Client: The target is Translation elongation factor-like protein.

Target sequence: MAGDITHYFPKVKAAVFKCRVPLAIGDAVWVKGRNTDFRQTVGSMQIDRRPIERAVKGQEIGLEVFKDVHEGDGIYLAKT

Starting antibody Fv: VH: EVKLLESGPGLVQPSQTLSLTCTVSGFSLTIYSVSWVRQPPGKGLEWIAAINFAGEKKYNSALKSRLSINRDTSKSQVFLKMNSLQTEDTAIYFCTRSDFGGNPEYWGPGTMVTVSS VL: DIQMTQSPPSLSASLGDKVTITCQASQDIEDLLAWYQQKPGKAPRQLIRYATLLALGTPSRFSGSGSGRDFSFSISNVASEDIASYYCLQFYDGNTFGAGTKLEIK

The two are predicted to dock like this:
Amino acid sequence: MAGDITHYFPKVKAAVFKCRVPLAIGDAVWVKGRNTDFRQTVGSMQIDRRPIERAVKGQEIGLEVFKDVHEGDGIYLAKT
Amino acid sequence: EVKLLESGPGLVQPSQTLSLTCTVSGFSLTIYSVSWVRQPPGKGLEWIAAINFAGEKKYNSALKSRLSINRDTSKSQVFLKMNSLQTEDTAIYFCTRSDFGGNPEYWGPGTMVTVSS
Amino acid sequence: DIQMTQSPPSLSASLGDKVTITCQASQDIEDLLAWYQQKPGKAPRQLIRYATLLALGTPSRFSGSGSGRDFSFSISNVASEDIASYYCLQFYDGNTFGAGTKLEIK
């Protein structure tokens, strides 16, 4: 599990979570929850409104998601 | 190094269809959004359309009925078509790479399109 | 649709002046506004993101402020390389550029 979504900004489609594992642009992730189930590539990530290319364990980040998500949805690192 | 390069016909006649291509390098279309912005000579900037990393499309509402945006991610190309051209569509057309929510960060050099009889 | 009213349409400044450009949105757009510089014959360059944050490589004499509907962009210590047109952009819902402000040095 890469993180749990703690907040969602719907206008910019940014999901906020604290990373439990490293993430980098290009990684594959699954977003899963009660009414949420989709996969995407990690694209735009930000810390404090500034772009980053990778995140490490413990950082709180905003990740651009291509479908709406909810607080409590999980983000999972997909294998290869 | 992030690059975007527009290509198009240069001169087209009224009522014809404009076809523009944006060829990108240094990033993947499956990761970043691309949009089109135009600028008539001596005038301001006008956003036209966007296609995001998930393939979702958005259009300027005033132009939507004449526009189609598509992409070929394997060729790193984004396409814009505009039907029923008029002389008012004469402009430099730019493609851009955007951050969250359509915030353009990188721009191509633009391509001039002249609509004239 | 969101409209952006940018003022003034043109400015004439002396070297070393401080100038201010404003944009007003037709609705609350939070801080989802950017500022661009465009020199003649060139593509625009982003200077300010999220209303107040300097984009990478933007000199500190440029600044932005505001939120909601009212936004300002300032250049302190105006230099000759600042001769350009300046545009605001809302990215709250779609994109809308302001009409632009042409800066000249007298």

Consultant: All structures and binding outcomes here are computer predictions, not measurements.

Client: Numbering sequentially along the heavy chain (HC) and light chain (LC), how should HC F53E rank against the reference, meaning the best design so far?

Consultant: Below it in predicted binding. F53, in CDR-H2, packs against target E64, V65 and F66, whereas the variant has no reliable pose. Glutamate probably gives up ring packing while bringing a negative charge near E64.

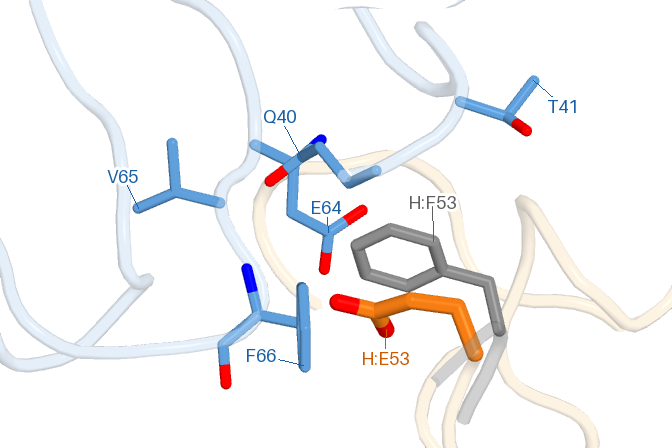
HC F53E laid onto the earlier pose near target E64, V65 and F66, with the old side chain gray, the new one orange and target residues blue. Dashes in these pictures mark polar contacts in a single prediction; the text goes by what most predictions agree on, which may be fewer bonds.

Client: Does LC L53K weaken the interaction?

Consultant: Yes, it is predicted to. This CDR-L2 leucine rests against target R49, and with lysine the model cannot place the binder confidently. A positive charge is plausibly unwelcome beside target R49 and R50.

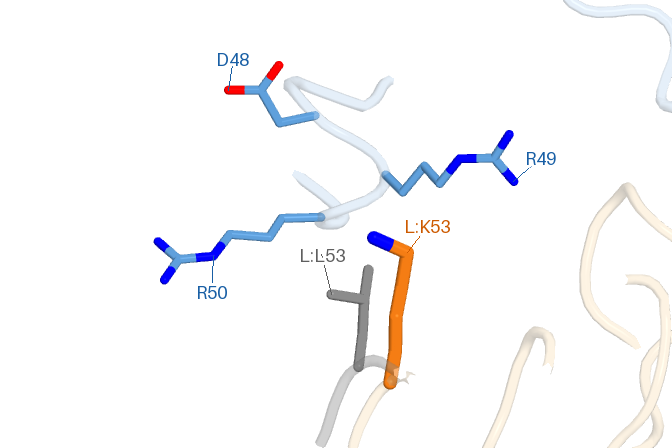
LC L53K beside target D48, R49 and R50.

Client: Is HC I31T likely to make the binder stickier?

Consultant: Yes, it is predicted to be stickier, and it becomes the reference. In CDR-H1, I31 touches target I25, T41 and G43. Threonine keeps only G43, but neighboring HC Y32 gains contact with target S44. The smaller side chain may let the loop settle better.

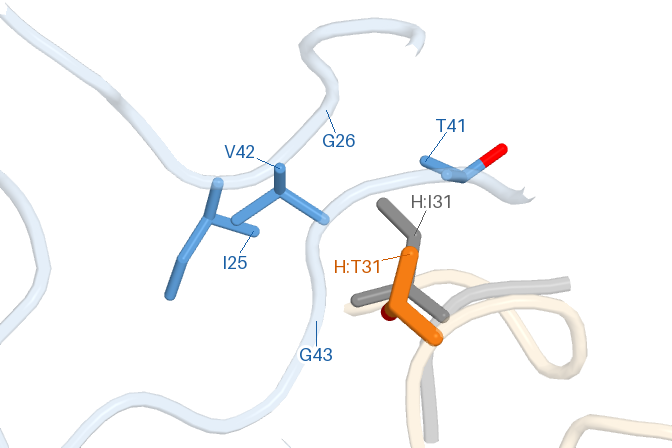
HC I31T with target I25, T41 and G43.

Client: What would you expect HC G101R to do to binding strength?

Consultant: Probably weaken it greatly. The backbone of G101, in CDR-H3, hydrogen-bonds to target E64, and the arginine variant has no dependable pose. There may be no room for a long side chain, or the loop may need glycine's flexibility.

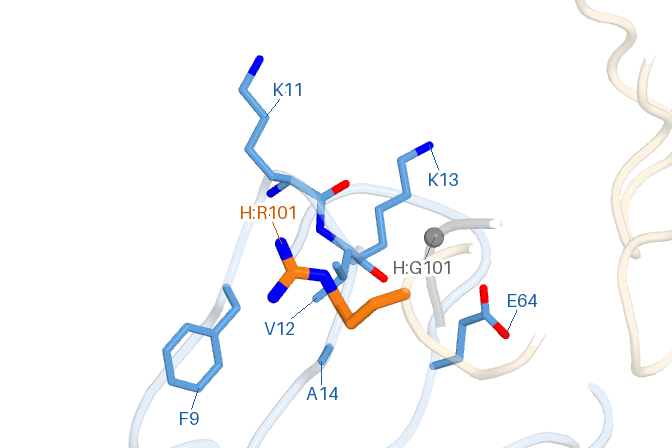
HC G101R laid onto the earlier pose near target V12, K13 and E64.

Client: Does the HC F100Y variant lose or gain affinity?

Consultant: Neither, by prediction, so F100 stays. This CDR-H3 ring nestles among target V12, A14, S44, M45, Q46, G62, L63 and E64. Tyrosine loses M45 and L63 but hydrogen-bonds to Q46, which HC D99 now also packs against. The changes seem to balance.

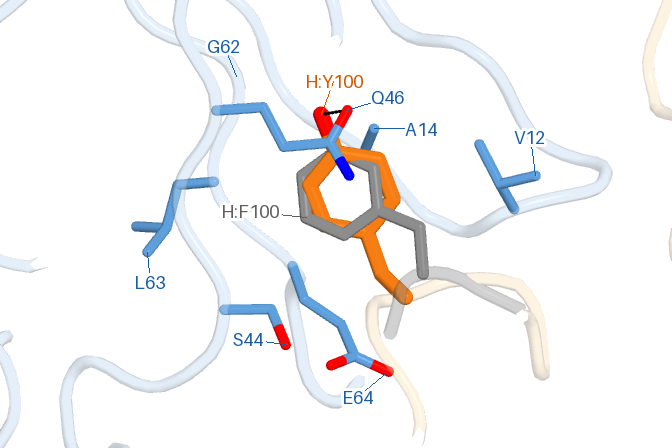
HC F100Y among target V12, A14, Q46 and E64.

Client: Does HC A54M impair binding?

Consultant: No, predicted binding is about the same, and A54 stays. Methionine keeps this CDR-H2 position's contact with target F66 and reaches Q40, as does HC F53. However, HC E56 loses its salt bridge to target K13, perhaps offsetting the added packing.

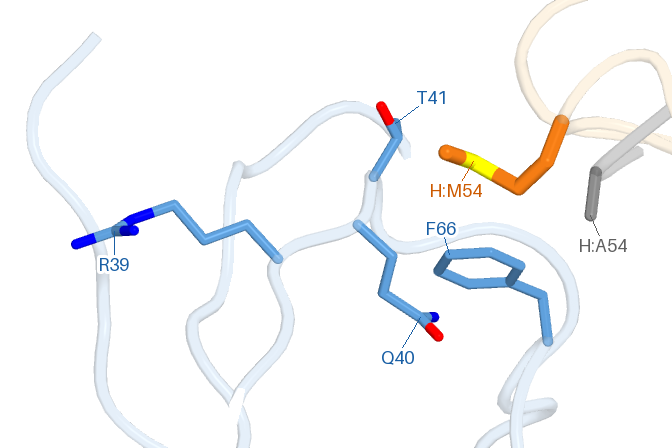
HC A54M near target Q40 and F66.

Client: Where should LC D31Y rank against the reference?

Consultant: Far below it in predicted binding. D31, in CDR-L1, forms a salt bridge with target R49, while the tyrosine variant has no convincing pose. A bulky neutral ring apparently cannot replace that charge pairing.

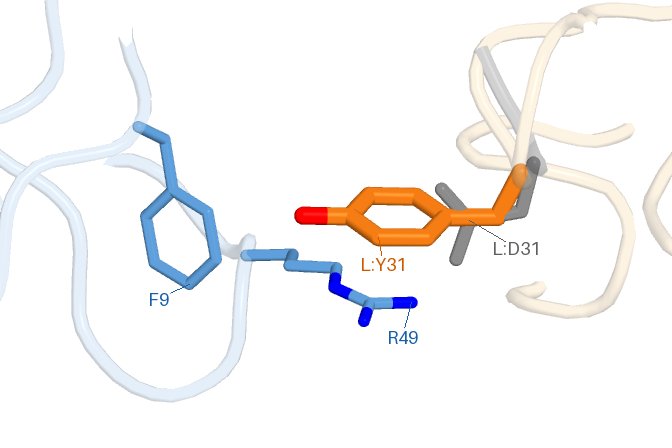
LC D31Y near target F9 and R49.

Client: Does HC F100S weaken the interaction?

Consultant: Yes, the predicted loss is large, and no reliable pose emerges. Serine is small and polar, so it probably leaves empty the space that phenylalanine fills between target A14, M45, L63 and their neighbors.

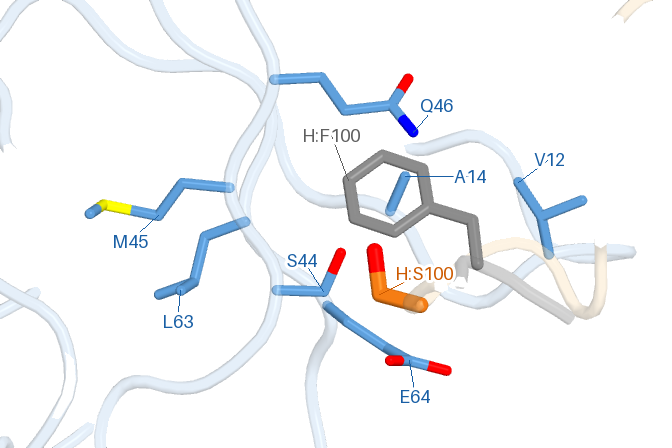
HC F100S laid onto the earlier pose among target A14, M45 and L63.

Client: Is HC Y32H likely to make the binder stickier?

Consultant: Yes, stickier in the model, so it joins HC I31T in the reference. The CDR-H1 tyrosine touches target I25 and S44. Histidine keeps I25 alone, while HC D99 gains packing against target Q46. A smaller ring may ease the fit, though the contacts do not settle the reason.

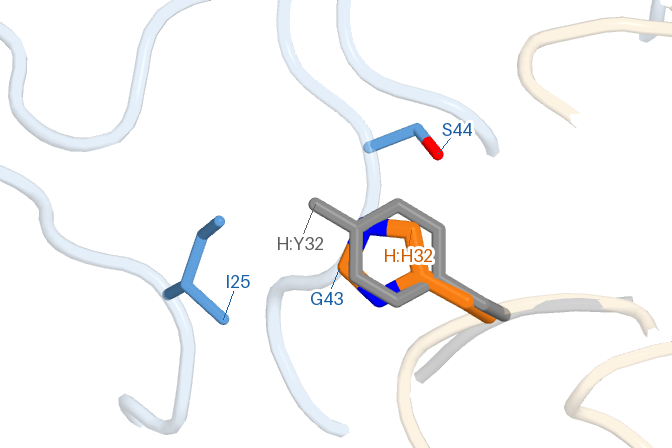
HC Y32H with target I25, G43 and S44.

Client: With HC H32 in place, what would you expect from HC G101R?

Consultant: Probably much weaker binding. Here glycine only grazes target V12 and E64, yet arginine again leaves the pose uncertain. That suggests a problem of space or loop shape beyond the loss of one hydrogen bond.

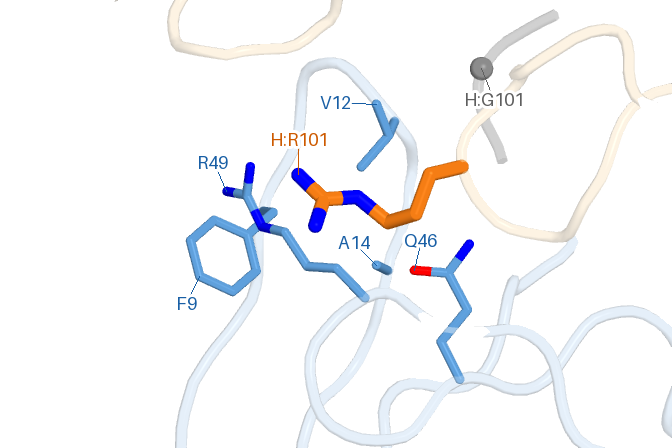
HC G101R laid onto the earlier pose near target V12, Q46 and R49.

Client: Does HC F100H lose or gain affinity?

Consultant: It loses a great deal of predicted affinity. Phenylalanine's broad contact, including target V12, A14, M45 and L63, gives way to an unresolved pose. Since tyrosine is tolerated, histidine's ring is probably too small or too polar for this site.

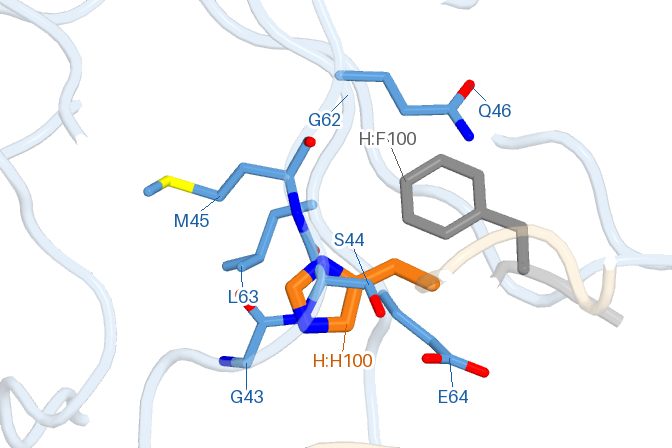
HC F100H laid onto the earlier pose among target M45, Q46, L63 and E64.

Client: Does LC R49N impair binding?

Consultant: No, it improves predicted binding and is carried forward. This framework arginine hydrogen-bonds to the backbone of the target's own R49 and touches P51, while asparagine makes no lasting contact. Elsewhere, HC F53 gains target Q40 and HC D99 loses its packing against Q46. Removing a positive charge near target R49 and R50 may outweigh the lost contacts.

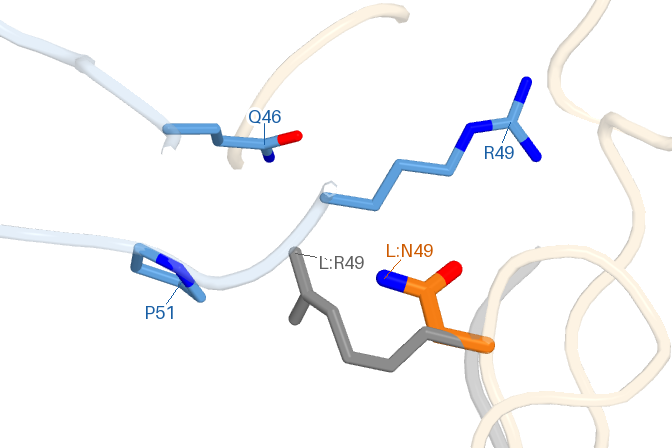
LC R49N near target Q46, R49 and P51.

Client: How should HC G101R rank now that the reference carries LC N49?

Consultant: Far below the reference, as modelled. Glycine merely brushes target V12, and the variant again lacks a trustworthy pose. Removing the light-chain charge does not appear to make arginine acceptable here.

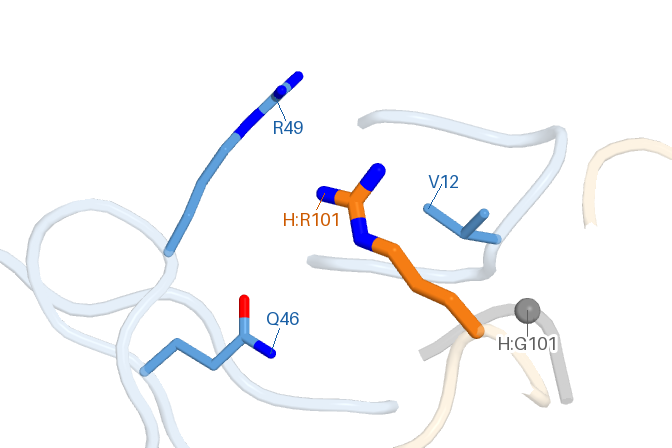
HC G101R near target V12, Q46 and R49.

Client: Does HC S98N weaken the interaction?

Consultant: Yes, the model has it weakening. Serine and asparagine at this CDR-H3 position both make only marginal contact with target S44, but adjacent HC D99 loses its hydrogen bond to that residue. The larger side chain may nudge the loop out of position.

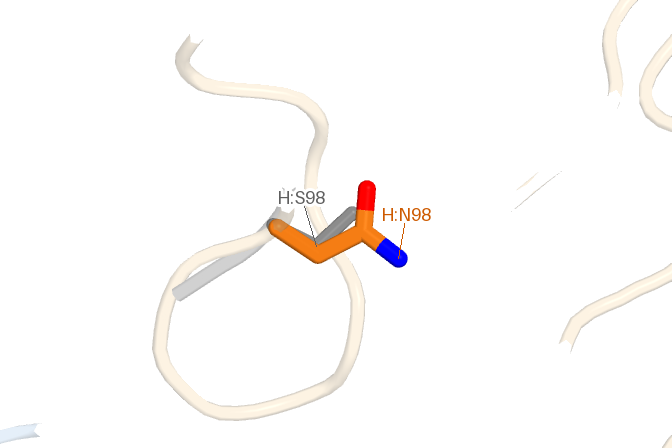
HC S98N, with no target residue close enough to be drawn.

Client: Is HC E105A likely to make the binder stickier?

Consultant: No, predicted binding is about unchanged, and E105 stays. This CDR-H3 glutamate only skims target P51, and alanine has no steady contact. HC D99 gains packing against target S44 but loses its hydrogen bond to Q46, and HC F100 loses target V12. These shifts seem to matter little overall.

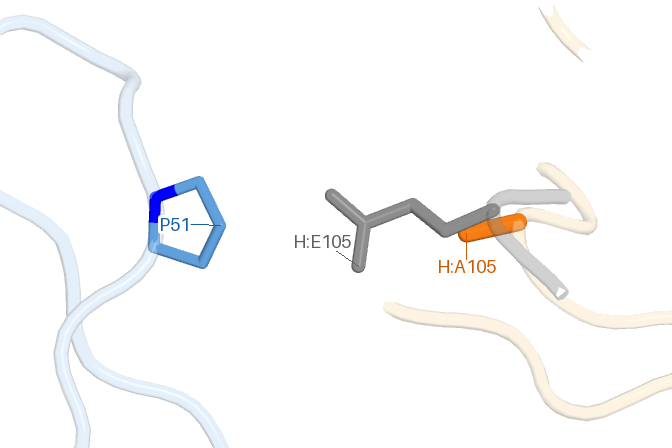
HC E105A near target P51.

Client: What should LC F91L do to binding strength?

Consultant: Probably weaken it. F91, in CDR-L3, lies against target V12, a contact leucine does not hold. HC D99 also loses its hydrogen bond to target Q46, but that happens with HC E105A at no clear cost, so the missing ring is the likelier cause.

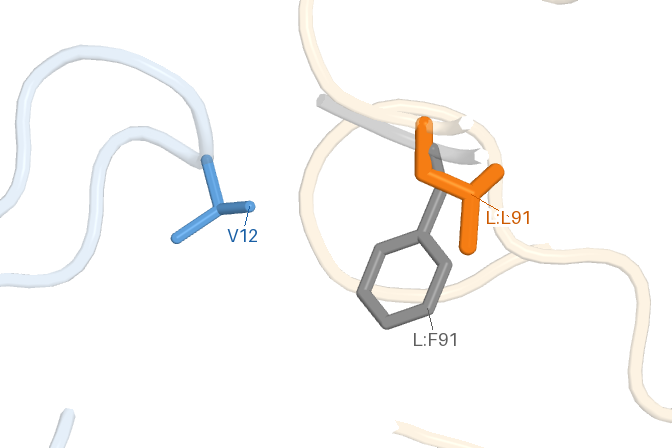
LC F91L near target V12.

Client: Does LC L54E lose or gain affinity?

Consultant: No real gain or loss is predicted, so L54 stays. This CDR-L2 position hydrogen-bonds to target R50 through its backbone, and glutamate does likewise. That probably explains why the side chain makes so little difference.

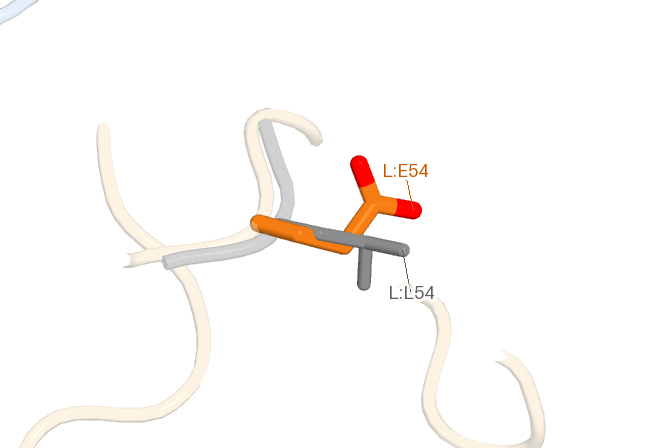
LC L54E, with no target residue close enough to be drawn.

Client: Does LC Y50A impair binding?

Consultant: Yes, predicted binding is severely impaired. Y50, in CDR-L2, hydrogen-bonds to target Q46 and lies against target R49. Alanine scarcely reaches R49, and HC D99 loses its own hydrogen bond to Q46. Tyrosine seems to do two jobs, offering a polar group to the glutamine and a flat surface to the arginine.

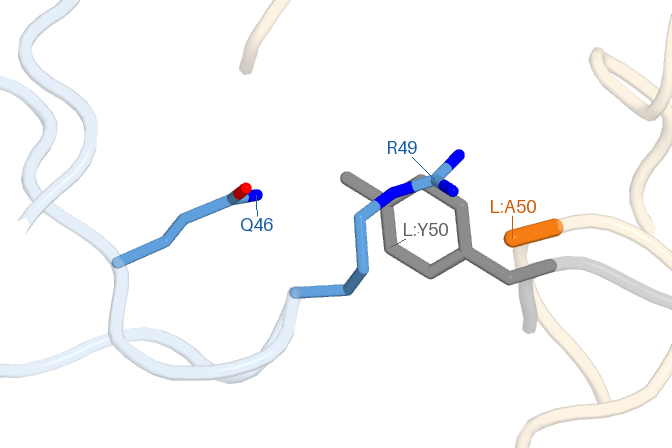
LC Y50A near target Q46 and R49.

Client: Which design is best overall?

Consultant: The one carrying HC I31T/Y32H and LC R49N. Its predicted binding is far better than the starting design's, with moderate confidence in the modelled interface.

Final sequence: VH: EVKLLESGPGLVQPSQTLSLTCTVSGFSLTTHSVSWVRQPPGKGLEWIAAINFAGEKKYNSALKSRLSINRDTSKSQVFLKMNSLQTEDTAIYFCTRSDFGGNPEYWGPGTMVTVSS VL: DIQMTQSPPSLSASLGDKVTITCQASQDIEDLLAWYQQKPGKAPRQLINYATLLALGTPSRFSGSGSGRDFSFSISNVASEDIASYYCLQFYDGNTFGAGTKLEIK

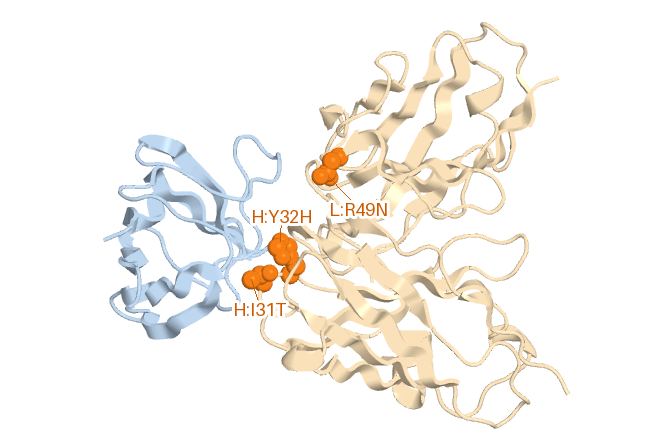
The whole final complex, target pale blue and binder pale orange, with the side chains of HC I31T/Y32H and LC R49N as orange spheres.

Client: What does this target want from a binder?

Consultant: The predictions favor a large aromatic ring at HC 100, phenylalanine or tyrosine, against the patch around target A14, Q46 and G62. Its loop does best with serine at HC 98 and glycine at HC 101, while HC D99 hydrogen-bonds to target S44 and Q46. Phenylalanines are favored at HC 53, against target E64 to F66, and at LC 91, against target V12. Near target I25 and G43, the smaller, more polar HC T31 and H32 are preferred.

Around target R49, the predictions favor an acidic LC D31, an aromatic, hydrogen-bonding LC Y50, a nonpolar LC L53 and a neutral LC N49. HC 54, HC 105 and LC 54 each tolerate the one substitution tried. What they argue against is positive charge facing target R49 and R50, glutamate at HC 53, arginine at HC 101, and shrinking the rings at HC 100, LC 50 or LC 91.